Side-chain swaps in a minibinder against a DinB family protein

The target was a DinB family protein from Actinomycetota.

Target sequence: MTERPDPPRLGDERETLRVFLDFHRATLAMKCEGLSDEDLRKQSMPPSTLSLLGLVRHMAEVERNWFRRVLNSEDIEHVWSDNRDFQAAYDASNSTREEAFTAWQTEVEHARRIEREAESLDVSKYFARWEEEVSLRFVMLHMIHEYARHNGHADFLREGVDGVTGA

Starting binder sequence: GVKELVERMSKEVEEEYGVEFVSVVAEYDKNDKALYIFVTFYNPKNESEAFLSFFIYADGTVEAYLDVNGQYIELEASLN

Computed backbone of the complex, before any changes:
Amino acid sequence: MTERPDPPRLGDERETLRVFLDFHRATLAMKCEGLSDEDLRKQSMPPSTLSLLGLVRHMAEVERNWFRRVLNSEDIEHVWSDNRDFQAAYDASNSTREEAFTAWQTEVEHARRIEREAESLDVSKYFARWEEEVSLRFVMLHMIHEYARHNGHADFLREGVDGVTGA
Amino acid sequence: GVKELVERMSKEVEEEYGVEFVSVVAEYDKNDKALYIFVTFYNPKNESEAFLSFFIYADGTVEAYLDVNGQYIELEASLN
Repeated sequence: MTERPDPPRLGDERETLRVFLDFHRATLAMKCEGLSDEDLRKQSMPPSTLSLLGLVRHMAEVERNWFRRVLNSEDIEHVWSDNRDFQAAYDASNSTREEAFTAWQTEVEHARRIEREAESLDVSKYFARWEEEVSLRFVMLHMIHEYARHNGHADFLREGVDGVTGA
Repeated sequence: GVKELVERMSKEVEEEYGVEFVSVVAEYDKNDKALYIFVTFYNPKNESEAFLSFFIYADGTVEAYLDVNGQYIELEASLN
């Protein structure tokens, strides 16, 4: 059983954000536990085309975008998406647990490194798509928001696969 | 060397946590002259993944982290 880190009730803002983000990372992994590649690919809540494996692939792209491409200014391409198909990550039809989790966890480790190395939550970088600067604080909160929404999707997707519930 | 460190620590993780090696990915960051190594394991106890990462910097320092059973653990590691 994956256990989730327990966010501190008192203390440092940066540590609190970090643990909440790790809480949600662990939650998505927990929703995928014990499932085969076939189950992970299943679009179990029609008319939605979402699948658990598609969410994992999507979160790999989201981690890579905000931490590596934006905050760390890396000149790297997306893993599956591009300028012509921003939704390509969600299409898990030819993907496996191994492919998706390796990609996702690699991006998470880079994201953790970049966060650890930042001087403060106030460091900022220009985000060209929005034509404005974003801070590490913003990115941490945005990631928590992004995961919380998709973990809500994952709850229903998992229930649709095998009836397992929980948050 | 790096290969020997990664192989030894991966085996230690397998033995301590009962996980099974799956794959390794290596990335070199030309700007920081740093080597990043990511090892993926399968954890049969919860049918999920565990992940061991190494960040090896130009000055020879090594940072290693293990993500297992929902816990994120910094490990002691060196090339010496």

All structures and binding effects described here were predicted by computation, and none was measured.

1. The first variant, F38->Y in the binder's second strand, was predicted to be severely damaging. F38 had rested against target T106, E109 and H110, whereas the tyrosine variant could not be placed reliably on the target. The site may have lacked room for the added hydroxyl. The starting design remained the parent.

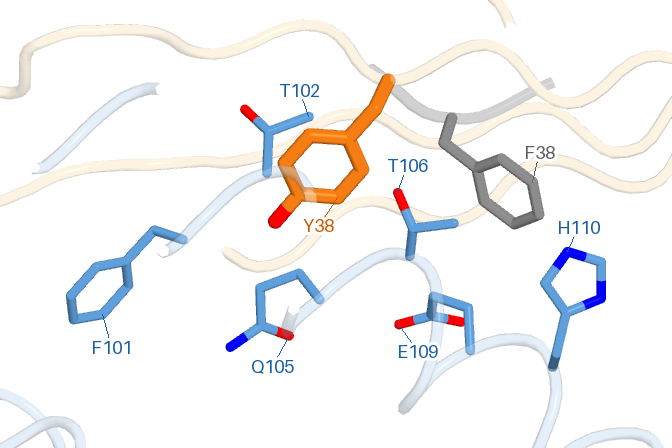
F38->Y near target T106, E109 and H110, with the old side chain gray, the new one orange and target residues blue. These views use one predicted model apiece and draw its polar contacts as dashes; the text follows the consensus of the predictions, so the two can differ.

2. Together, Y36->F and Y65->F were predicted to be highly advantageous, and this variant became the parent. In strand 2, Y36 had hydrogen bonded to target R113 and touched H110, while F36 lay against T106, E109 and H110. In strand 4, F65 stayed on target R116 without the old hydrogen bond. Binder D29 also gained a salt bridge to target R113. A plain ring may have fitted the helix better at position 36, although neither swap was tested alone.

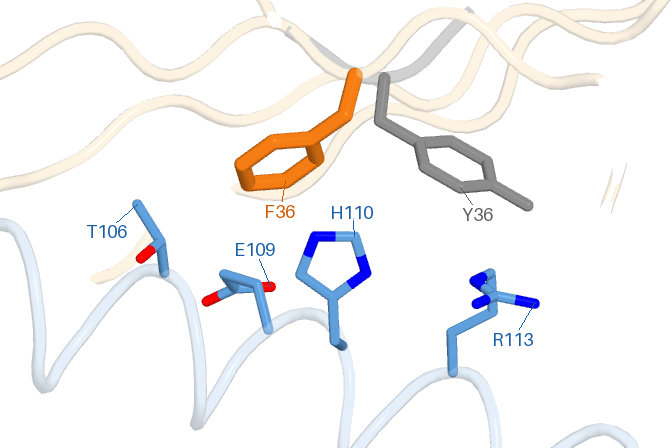
Y36->F with target T106, E109, H110 and R113.

3. D67->K, in strand 4, was predicted to be very damaging and was dropped. The aspartate had formed a salt bridge with target R112 despite lying near the acidic E109, while lysine made only a hydrogen bond to target Q105. Pairing with the arginine apparently mattered more than relieving repulsion from the glutamate.

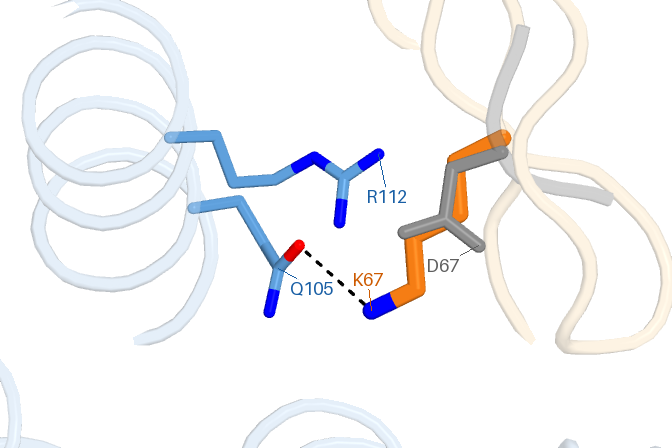
D67->K with target Q105 and R112.

4. The loop swap G70->Y was predicted to be advantageous and was carried forward. Glycine had only grazed the target's N-terminal segment. Tyrosine reached target T2, A26, A29, M30 and E33, and hydrogen bonded to E33. Its ring probably helped by covering the nonpolar alanine and methionine patch while keeping a polar partner at the edge.

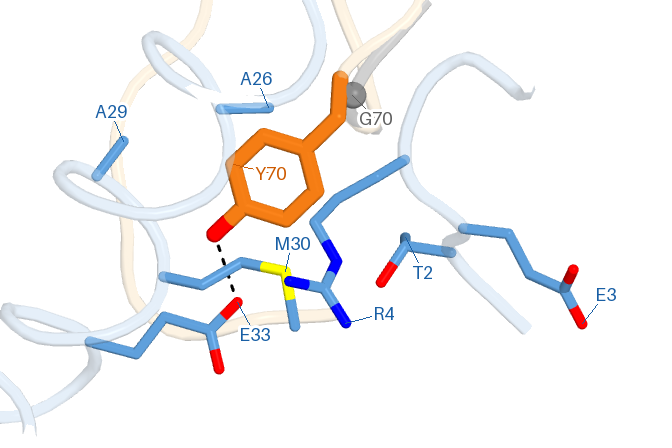
G70->Y with target T2, A26, A29, M30 and E33.

5. Combining S53->Y in strand 3 with Y72->W in strand 5 was predicted to be strongly damaging, so the parent stood. Position 53 traded its hydrogen bond to target E109 for one to Q105, while W72 still bonded to target E109 and lay against R112 and R116. Binder E63 lost its salt bridge to target R116. Two larger side chains may have crowded this helix, but their effects could not be separated.

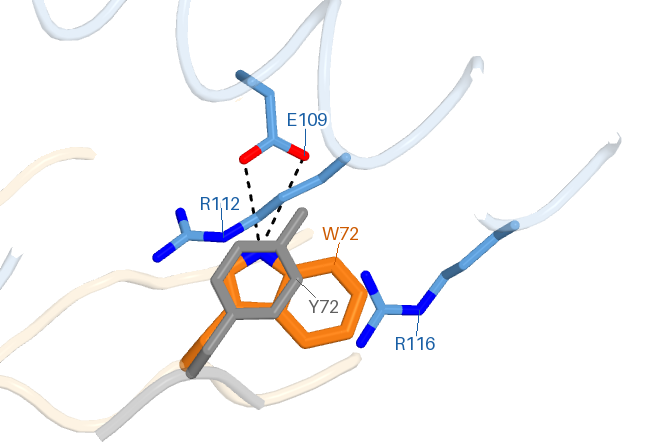
Y72->W with target E109, R112 and R116.

6. The variant carrying N31->K and F38->L was predicted to be advantageous and took over as parent. In its loop, K31 kept the asparagine's contact with target E74 and added a hydrogen bond to the backbone of target N72. L38 retained the contacts with target T102 and Q105 but no longer reached E109, and binder V25 and D67 gained contacts on the same helix. Either a positive charge near the target's E74 or a smaller side chain at position 38 could have helped.

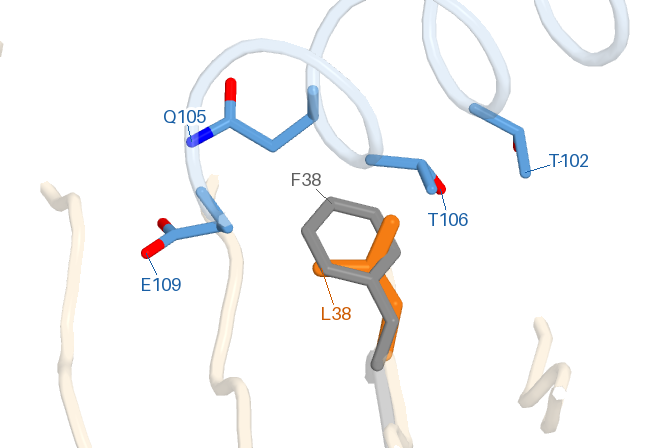
F38->L with target T102, Q105, T106 and E109.

7. N46->R with F65->Y was predicted to be tolerated, with no real change, and the parent was kept. Loop residue N46 had scarcely met the target, whereas arginine hydrogen bonded to target T2. Y65 restored the bond to target R116, but binder K45 and S48 lost contacts. The result hinted that the second variant had owed more to position 36 than to 65.

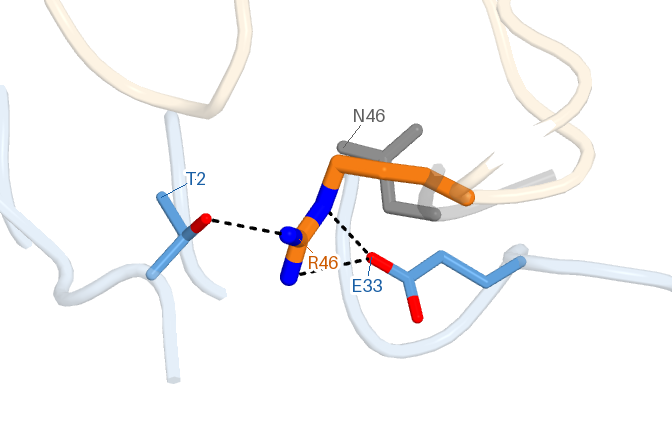
N46->R with target T2 and E33.

8. A single loop swap, N69->R, was predicted to be damaging and was not retained. The asparagine's contact with target T2 gave way to a salt bridge with E3. Meanwhile, binder Q71 lost its hydrogen bond to the backbone of target E3, and binder K45 came away from target T2. A salt bridge to a probably mobile chain end seemed poor compensation.

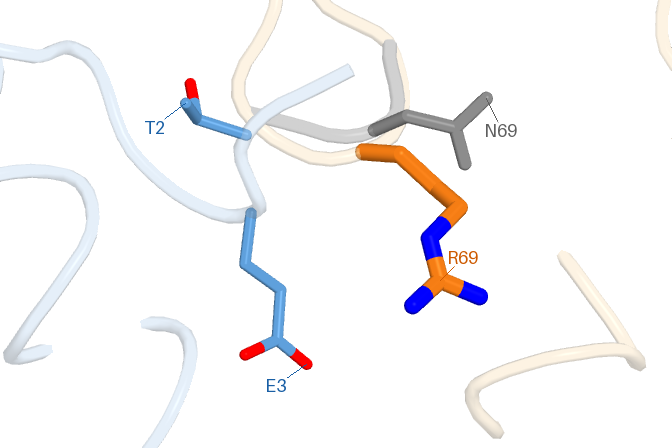
N69->R with target T2 and E3.

9. Y72->H was predicted to be neutral, leaving the parent in place. Tyrosine had hydrogen bonded to target E109 and lain against both E109 and R112. Histidine touched and bonded to R112 alone, and binder S53 also lost its bond to target E109. Those bonds to the glutamate appeared replaceable.

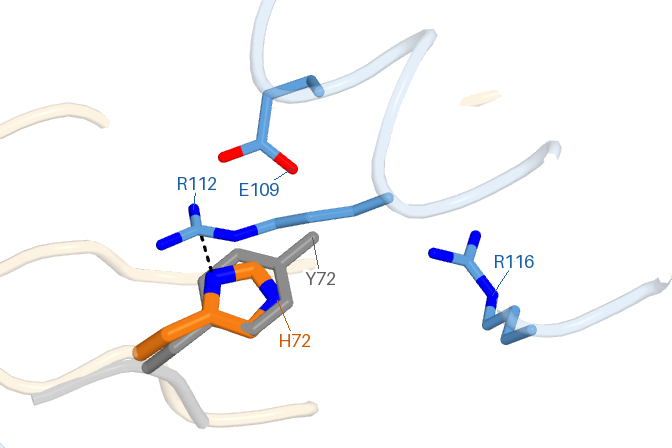
Y72->H with target E109, R112 and R116.

10. Lengthening an acid in strand 1, D29->E, was predicted to be tolerated without benefit, and it was not adopted. Both side chains formed a salt bridge with target R113 and sat near the like charge of target E74. Glutamate added contact with target E74 and H110, but the unchanged charge pattern may have counted for more.

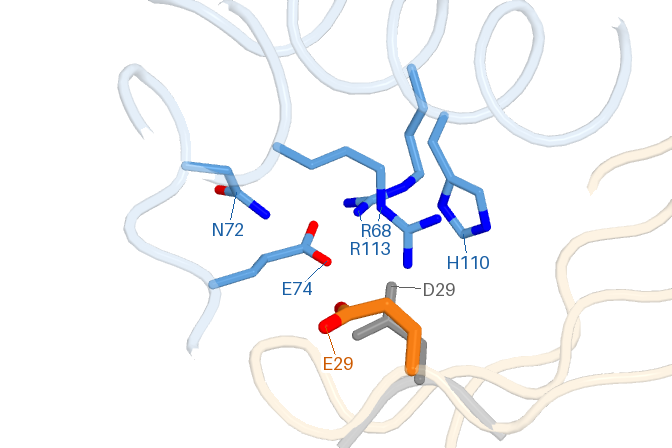
D29->E with target E74, H110 and R113.

11. The pair F36->S and F51->V was predicted to be severely damaging and was discarded. F36 had covered target T106, E109 and H110, while serine only brushed H110. In strand 3, valine kept the contact of F51 with target Q105 but lost F101. Reduced nonpolar burial was the likely cost, although the share of each ring was unknown.

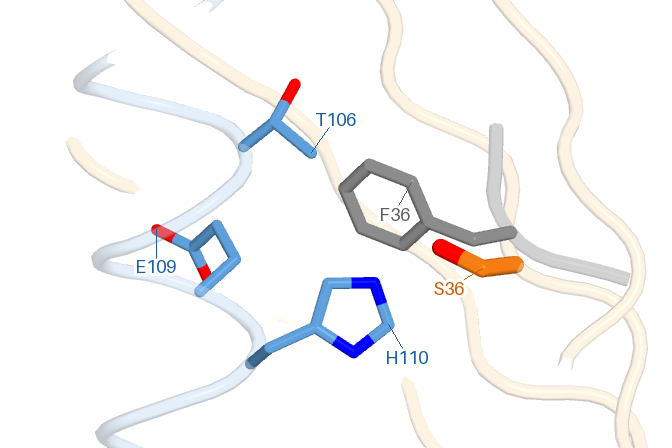
F36->S with target T106, E109 and H110.

12. For E27->D, in strand 1, the predicted effect was neutral, and the parent stayed. Glutamate had made a salt bridge with target R68 and a hydrogen bond to H110, whereas the shorter aspartate held no lasting contact. The contacts did not explain why this loss cost so little.

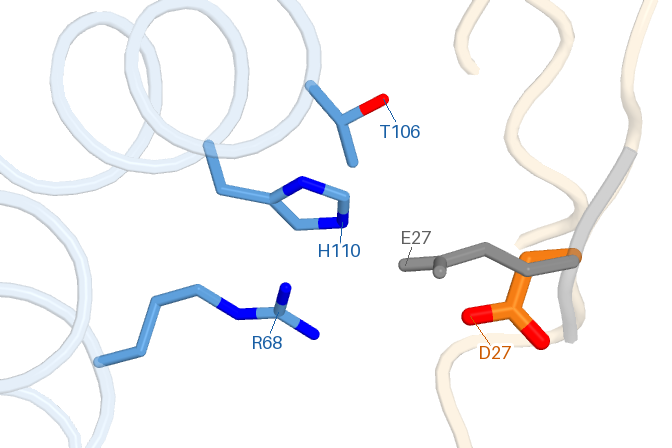
E27->D with target R68, T106 and H110.

13. E49->Q, in strand 3, was predicted to be tolerated, matching the parent without replacing it. The salt bridge to target R97 became a hydrogen bond, and the contact with target F101 persisted. A polar side chain of this length seemed sufficient, with or without charge.

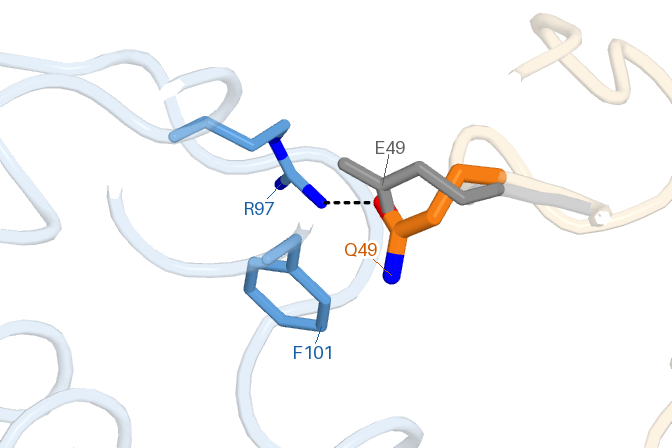
E49->Q with target R97 and F101.

14. K31->Y was predicted to make little difference, so lysine was retained. Tyrosine kept the contact with target E74, moved the backbone hydrogen bond from target N72 to D75, and reached I76. At target R113, binder Y57 gained a hydrogen bond as binder D29 lost its salt bridge. The gains and losses may have cancelled.

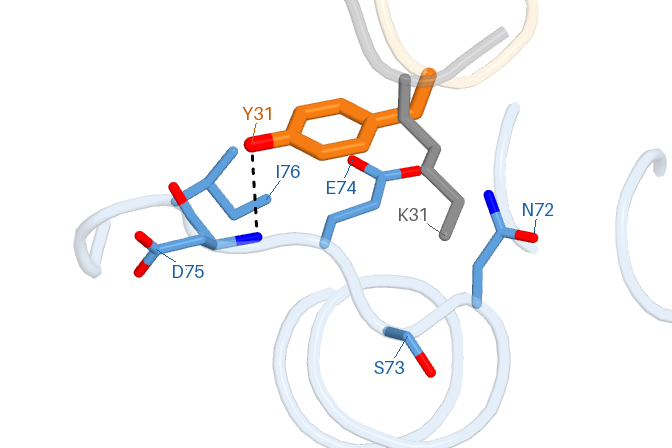
K31->Y with target N72, E74, D75 and I76.

15. D32->H together with E47->R was predicted to be highly damaging, and neither was kept. Loop residue D32 had hydrogen bonded to target N72 and formed a salt bridge with R113, while E47 in strand 3 had bonded backbone to backbone with target G34. The binder now sat differently, with H32 against target D82 and R84, and binder R47 without a stable partner. Losing both acids may have upset the original placement, but neither swap could be blamed alone.

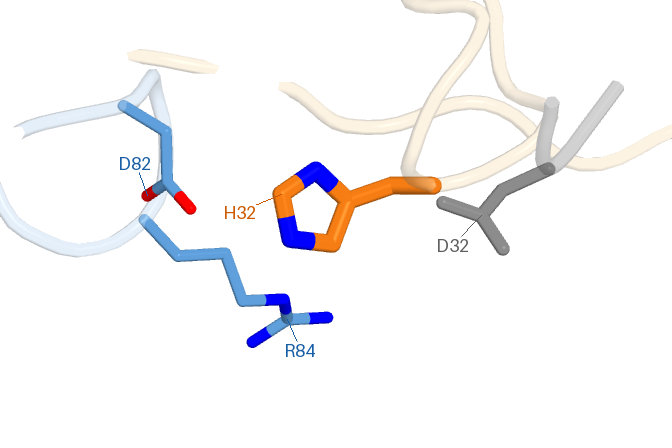
D32->H with target D82 and R84, the old binder superimposed on the new placement.

16. Pairing N46->R with Y72->F was predicted to be tolerated but no better than the parent, which was kept. Arginine added a hydrogen bond to target T2 and a salt bridge to E33, while binder K45, S48 and Y70 lost contacts. F72 stayed against target R112 but gave up E109, again suggesting that the tyrosine hydroxyl was dispensable.

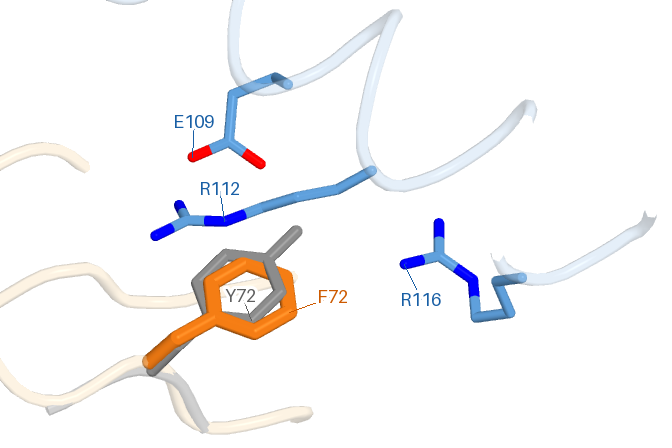
Y72->F with target E109, R112 and R116.

The best design overall was the sixth variant, which carried N31->K, Y36->F, F38->L, Y65->F and G70->Y. It was predicted to bind far better than the starting design, and its interface was modelled with confidence.

Final binder sequence: GVKELVERMSKEVEEEYGVEFVSVVAEYDKKDKALFILVTFYNPKNESEAFLSFFIYADGTVEAFLDVNYQYIELEASLN

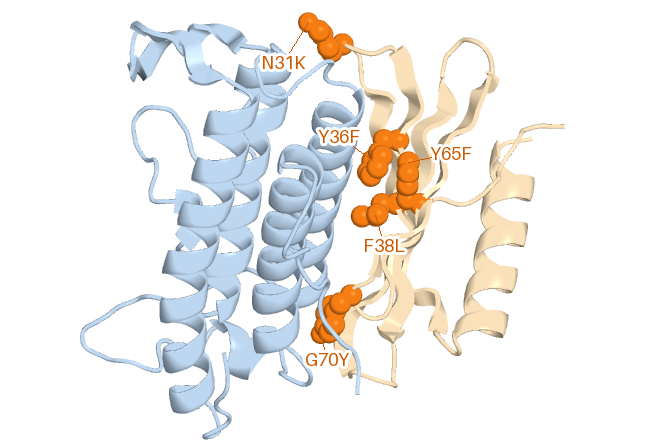
The final complex, with the target pale blue, the binder pale orange and side chains that differ from the start as orange spheres.

The predictions favored a binder sheet laid along the target helix running from R97 to E117, with a nonpolar center. Binder F36 and F55 covered the area around target E109 and H110, F51 met target F101, and L38 sat on target T102 and Q105. The favored combination had phenylalanine at 36 and 51, a nonpolar residue no larger than phenylalanine at 38, and a small serine at 53. Beside this center, tyrosine was preferred to glycine at binder position 70, where it covered target A26, A29 and M30.

Around the rim, the favored design set acids against target arginines, most clearly binder D67 against R112, along with binder D29 and D32 against R113. Binder positions 27, 31, 46, 49 and 65 allowed some variation, and position 72 accepted tyrosine, histidine or phenylalanine. Extra polar contacts did not by themselves improve predicted binding. The predictions argued against tyrosine at 38, lysine at 67 and arginine at 69, and against the paired changes that shrank 36 and 51, enlarged 53 and 72, or replaced the acids at 32 and 47.